Target, a DUF1801 domain-containing protein from Methanococcoides: MEDEKQNIFNGLRFILSSYVPPLSVKIDESRRYDIYGTKPVQIGRTKKKDMFFAFIIIQKYHVGFYFSPIYTHKDRFDDATEELLHLLKGKSCFHIKRFNAAVFEDIRQLMDKGIKIYEEEGWV

Starting nanobody, numbered sequentially along its chain: EVQLVESGGGLVQAGGSLRLFCAASGFTVKDYDLAWLRQAPGKRREWVALILSNDLTAYADSVKDRFTISRDNAKNTVSLQMNSLKPEDTAIYFCARPGVSENTLWGQGTQVTVSS

All structures and binding outcomes here are computer predictions, not measurements.

## Trial 1

Problem: We can only afford mutations that improve binding. Do L50S and Y59V together qualify?

Solution: They don't; predicted binding falls sharply. The binder's Leu50, in CDR2, rests against target Gly11 and Phe14, while its Tyr59 only grazes target Ala101. The variant cannot be placed reliably on the target. Shrinking both side chains may remove needed support, though either could be responsible.

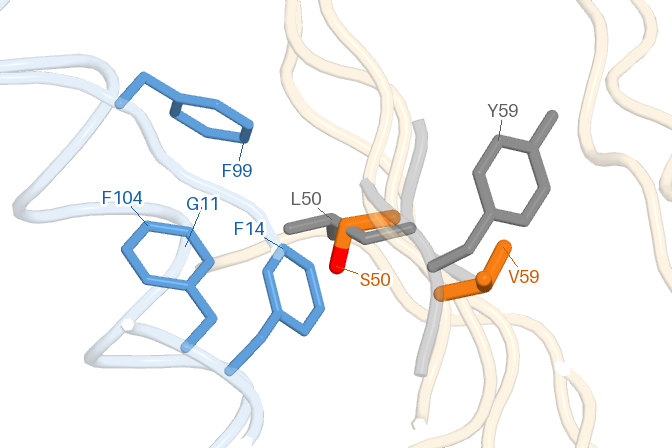
L50S and Y59V near target Gly11, Phe14, Phe99 and Phe104, with old side chains gray, new ones orange and target residues blue. Here and below, any dashes link polar atoms that lie close in one sampled model; the text counts only contacts that most of the models share.

## Trial 2

Problem: After G99Y, does the binder attach better than before?

Solution: No, it is predicted to attach less well. The binder's Gly99, in CDR3, hydrogen-bonds through its backbone to target Arg13. With tyrosine, no dependable bound arrangement emerges, perhaps because the ring is too bulky here.

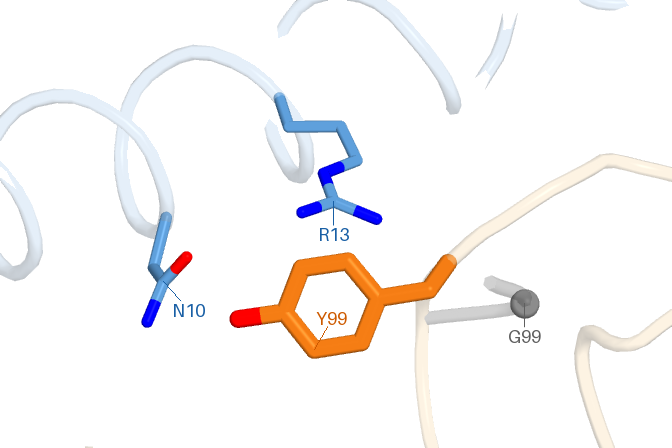
G99Y beside target Asn10 and Arg13.

## Trial 3

Problem: Do N54S and T104L cost us any binding?

Solution: No, the pair gains predicted binding and is carried forward. In CDR2, Ser54 preserves asparagine's hydrogen bond to target Asn7. In CDR3, Leu104 trades threonine's hydrogen bond to target Ser17 for packing against Ser17 and Phe14, and binder Leu37 now meets target Ser18. Covering an aromatic ring suits leucine, but neither mutation is tested alone.

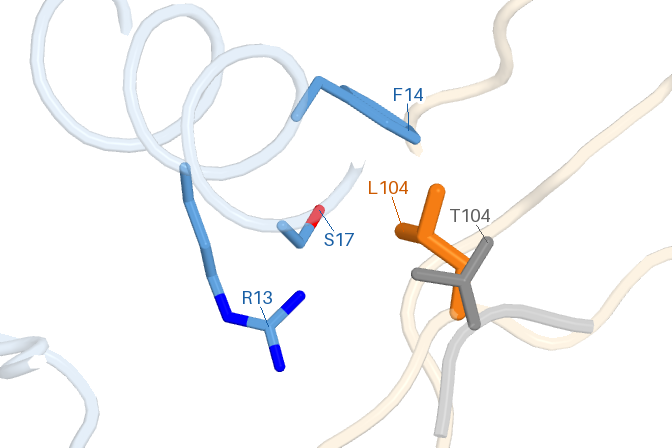
T104L beside target Arg13, Phe14 and Ser17.

## Trial 4

Problem: Judge the variant with L56K and P98Q: does binding drop?

Solution: No, modelled binding climbs, and we keep both. In CDR2, Lys56 lies against target Asn7 and Phe99 as leucine did, plausibly using its hydrocarbon stem. In CDR3, Gln98 retains proline's contact with target Phe14. Glutamine also offers hydrogen-bonding groups, but the unchanged contacts do not explain the gain.

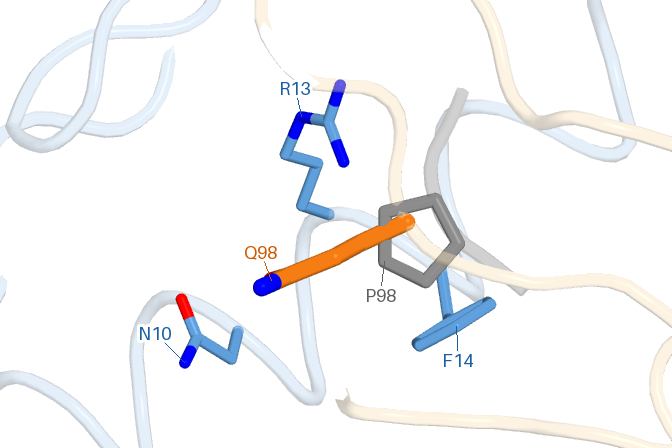
P98Q beside target Asn10, Arg13 and Phe14.

## Trial 5

Problem: Should we worry that L50Y might wreck binding?

Solution: Yes, binding is predicted to worsen. In the best design so far, Leu50 only brushes target Gly11 and Phe99. Tyrosine presses against both, plus target Phe14 and Phe104, but binder Ala58 loses touch with that Phe104. The larger ring may crowd out a neighbor, so more contact need not help.

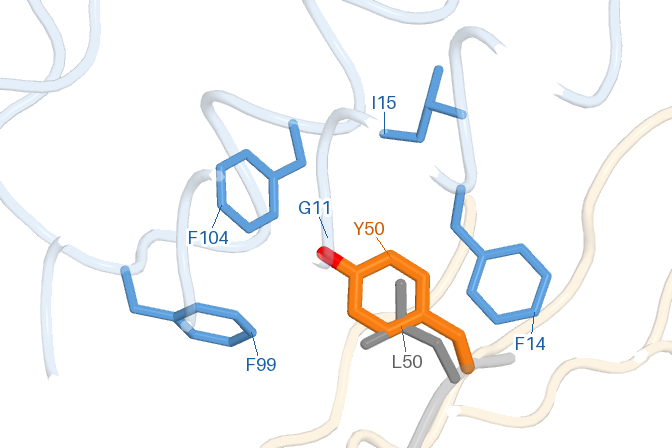
L50Y among target Gly11, Phe14, Ile15, Phe99 and Phe104.

## Trial 6

Problem: If only improvements earn a place, do E102K and L104Y qualify?

Solution: They don't; computed binding goes far down. In CDR3, Glu102's backbone bond to target Arg13 gives way to Lys102 touching target Val25 and bonding through its backbone to Asp28. Binder Tyr104 keeps leucine's packing on target Phe14 and Ser17, adding hydrogen bonds to Ser17 and Phe14's backbone. Charge reversal or added bulk may displace the loop.

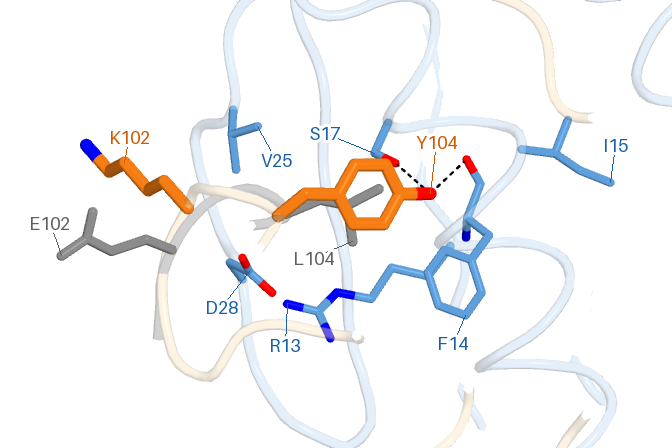
E102K and L104Y with target Arg13, Phe14, Ser17, Val25 and Asp28.

## Trial 7

Problem: Does the binder attach better after T57I?

Solution: No, it is expected to attach about as before, so we retain threonine. Either side chain at this CDR2 position only skims target Phe99, leaving a greasier residue little apparent opportunity to help.

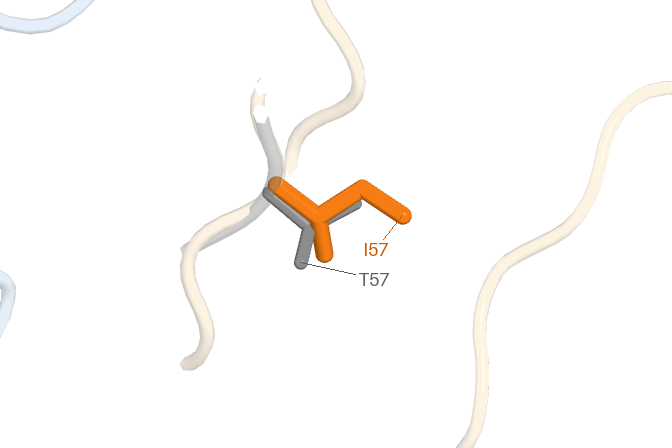
T57I, with no target residue close enough to draw.

## Trial 8

Problem: Does S101G cost us anything in binding?

Solution: No, predicted binding rises, and the mutation stays. The binder's Ser101, in CDR3, hardly reaches target Asp28, whereas glycine makes a backbone hydrogen bond to it. Neighboring Val100 gains packing against target Glu29 and Ser30. Glycine's flexibility probably lets the loop settle closer.

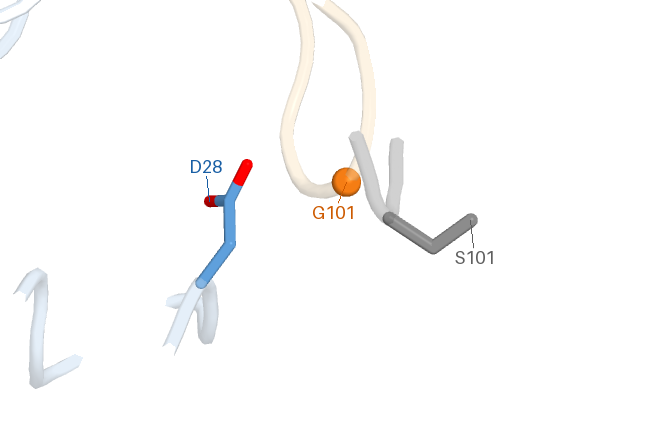
S101G beside target Asp28.

## Trial 9

Problem: Judge D33N with L34F: does binding drop?

Solution: Yes, it drops in the prediction. In CDR1, Asn33 rests on target Phe14 as aspartate did, and Phe34, like leucine, scarcely meets it. Farther away, binder Val100 loses target Glu29. Losing the negative charge or enlarging its neighbor might shift the loops, but the local contacts offer no explanation.

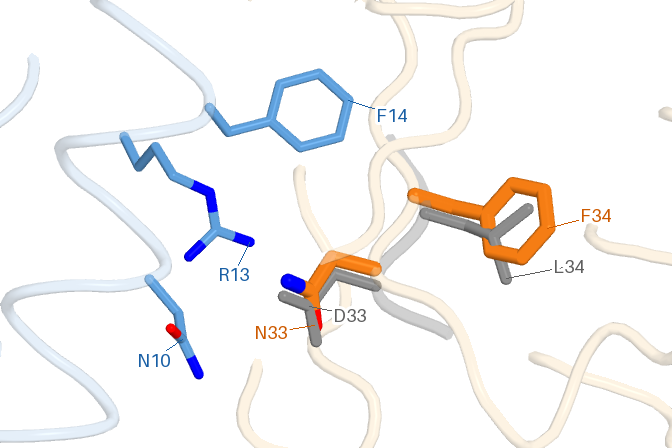
D33N and L34F near target Asn10, Arg13 and Phe14.

## Trial 10

Problem: Is there reason to fear that L52Q harms binding?

Solution: Yes, it is predicted to become much worse. The binder's Leu52, in CDR2, nestles against target Asn7, Asn10 and Phe99. Glutamine bonds to Asn7's backbone but loses Asn10. Binder Leu104 also leaves target Ser17, and binder Asp61 gains a backbone bond with target Glu105 while bringing like charges together. A nonpolar side chain apparently seats the binder better.

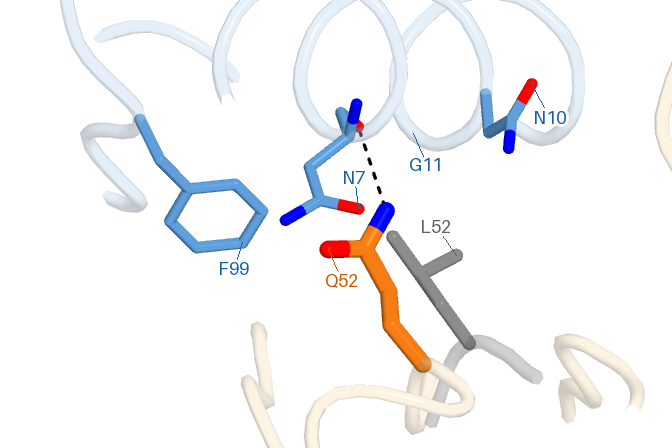
L52Q among target Asn7, Asn10, Gly11 and Phe99.

## Trial 11

Problem: Our budget covers only gains in binding. Do L34F and E102Y qualify?

Solution: They don't; predicted binding is flat. Binder position 34 still just grazes target Phe14, and Tyr102 keeps glutamate's backbone bond to target Arg13, which needs no particular side chain. Framework Arg44 loses contact with target Ile115. This tolerance of L34F casts suspicion on D33N in trial 9.

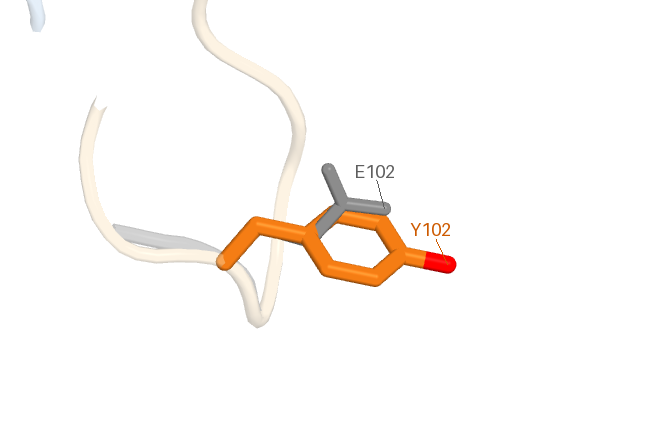
E102Y, with no target residue close enough to draw.

## Trial 12

Problem: After A96I and L104S, does the binder attach better?

Solution: No, the modelled attachment weakens. In CDR3, Ile96 barely reaches target Phe14, which alanine packed against. Binder Ser104 has no stable contact, where leucine covered target Phe14, Ser17 and Ser18. Binder Leu37 and Leu50 gain packing, but Gly101 loses its bond to target Asp28. Serine may be too small, or isoleucine too large.

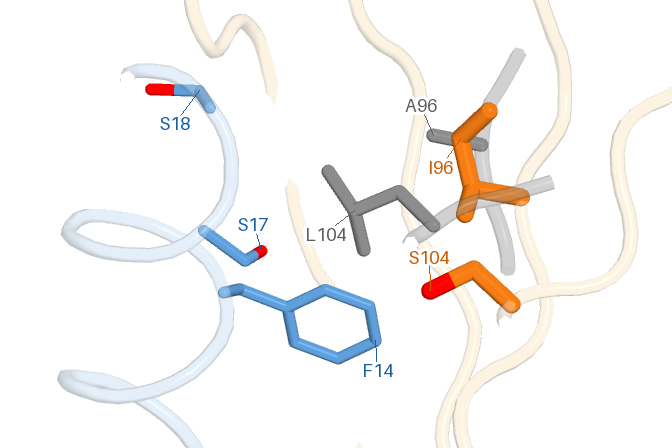
A96I and L104S near target Phe14, Ser17 and Ser18.

## Trial 13

Problem: Do Q98S and G99E cost us any binding?

Solution: No, predicted binding holds, though without a gain we keep neither. Binder Gln98 by now hydrogen-bonds to target Arg13 and the backbones of Asn10 and Phe14. Serine retains the Arg13 bond and Phe14 packing, while Glu99 preserves glycine's backbone bond to Arg13. Binder Lys56 loses target Asn7. The lost contacts may be dispensable, or the mutations may offset each other.

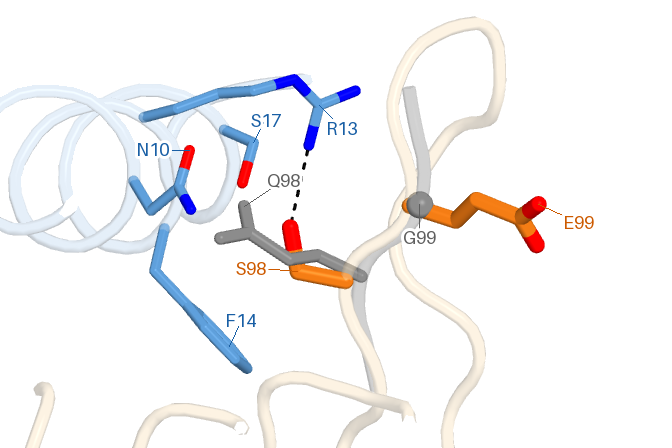
Q98S and G99E near target Asn10, Arg13, Phe14 and Ser17.

## Trial 14

Problem: Judge D33E with E102Y: does binding drop?

Solution: Yes, computed binding drops steeply. Binder Glu33 adds target Asn10 to aspartate's Phe14 contact, while Tyr102 exchanges the backbone bond to target Arg13 for packing on Val25. Binder Leu50 gains contacts, but Leu52, Ala58 and Gln98 lose their links to target Asn10, Phe99 and Arg13, respectively. Since trial 11 tolerates E102Y, the longer Glu33 is the likelier cause.

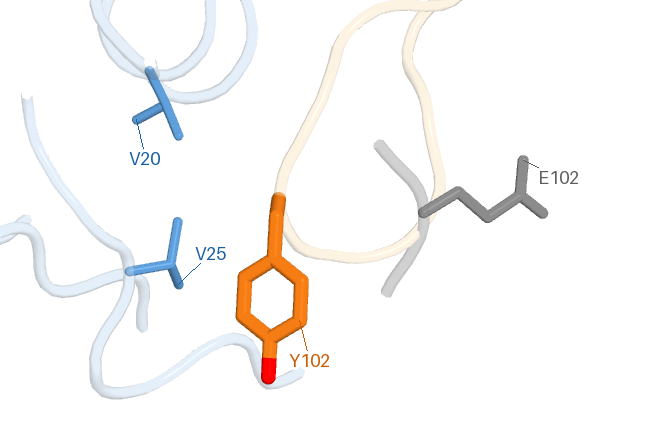
E102Y near target Val20 and Val25, with the old binder overlaid on the new pose.

## Trial 15

Problem: Should we worry that G99A might spoil binding?

Solution: No, it is predicted to enhance it, and we adopt it. Binder Ala99 keeps the backbone bond to target Arg13, and binder Glu102 gains one to target Asp28. A methyl group may steady the loop without tyrosine's bulk.

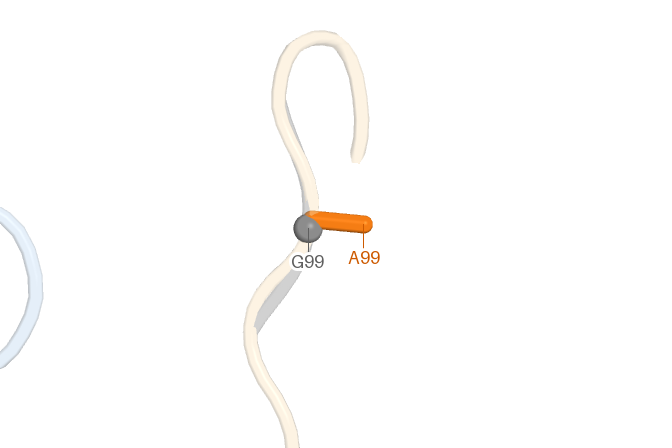
G99A, with no target residue close enough to draw.

## Trial 16

Problem: We pay only for better binding. Does L104R qualify?

Solution: It doesn't; predicted binding goes down. Binder Arg104 packs against target Phe14 and Ser17 and hydrogen-bonds to both, but gives up leucine's contact with Ser18. Binder Glu102 loses its backbone bonds to target Arg13 and Asp28. As with tyrosine, a large side chain capable of hydrogen bonding seems to unsettle CDR3.

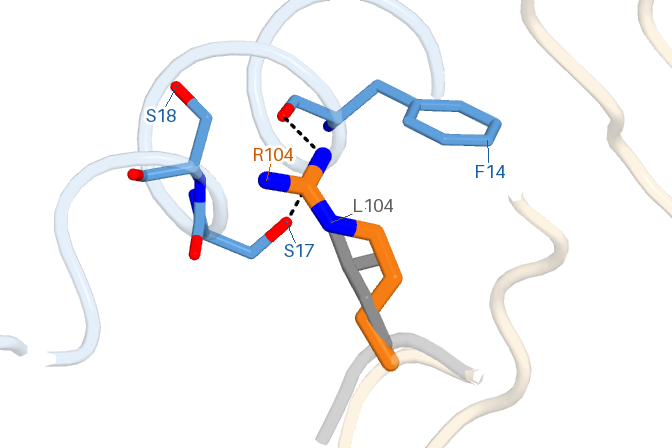
L104R beside target Phe14, Ser17 and Ser18.

## Trial 17

Problem: Does the binder attach better after Q98E?

Solution: No, it is predicted to attach far less well. Binder Glu98 forms a salt bridge with target Arg13 and still touches Phe14, but loses glutamine's bonds to the Asn10 and Phe14 backbones. Binder Val100 and Glu102 lose target Ser30 and Arg13, respectively, and binder Asp61 nears the like-charged target Glu105. Neutral serine is tolerated in trial 13, so the trouble may be a negative charge against the helix.

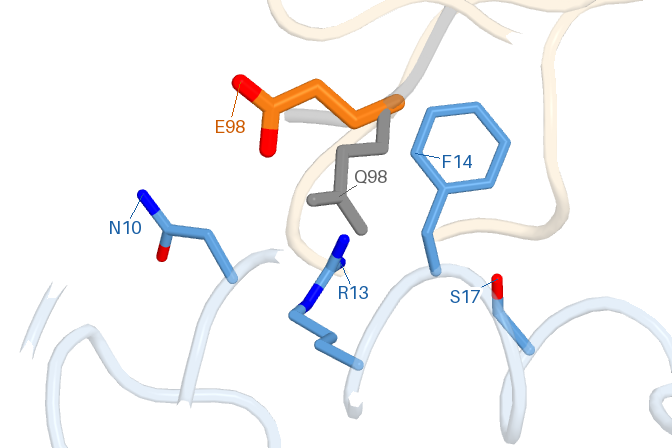
Q98E beside target Asn10, Arg13, Phe14 and Ser17.

## What the target wants

The best design overall comes from trial 15 and carries N54S, L56K, P98Q, G99A, S101G and T104L. Its interface is confidently modelled, and its predicted binding is far better than at the start.

Final sequence: EVQLVESGGGLVQAGGSLRLFCAASGFTVKDYDLAWLRQAPGKRREWVALILSSDKTAYADSVKDRFTISRDNAKNTVSLQMNSLKPEDTAIYFCARQAVGENLLWGQGTQVTVSS

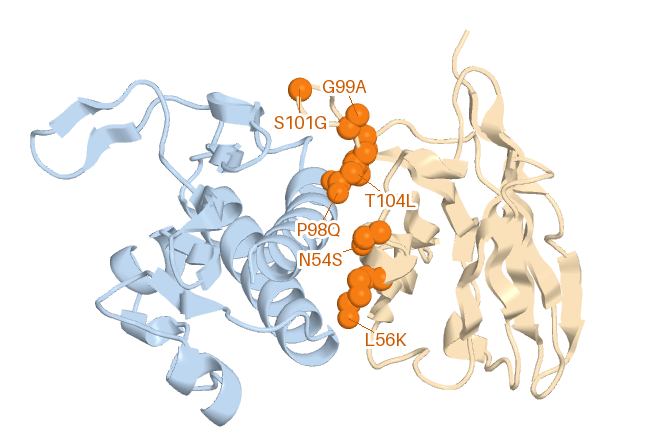
The final complex, with the target pale blue, the binder pale orange and mutated side chains as orange spheres.

The predictions favor surrounding target Phe14 with the binder's Asp33, small Ala35 and Ala96, neutral polar Gln98 and nonpolar Leu104. In CDR3, small residues at 99 and 101 appear to help the backbone bond to target Arg13 and Asp28, while Val100 rests on target Glu29 and Ser30.

In CDR2, they favor nonpolar Leu52 against target Asn7, Asn10 and Phe99, supported by Ser54's hydrogen bond and packing from Lys56 and Ala58. Two framework residues, never varied, complete the interface: Trp47 lies against target Ile15, Phe104 and Arg108, and Arg44 forms a salt bridge with target Glu119.

The predictions argue against tyrosine at binder positions 50 and 99, glutamine at 52, glutamate at 98 and arginine at 104. Paired mutations suggest, less firmly, keeping Asp33 and avoiding serine at 50 and serine or tyrosine at 104. A new hydrogen bond or salt bridge is a poor trade here when it disturbs the surrounding fit.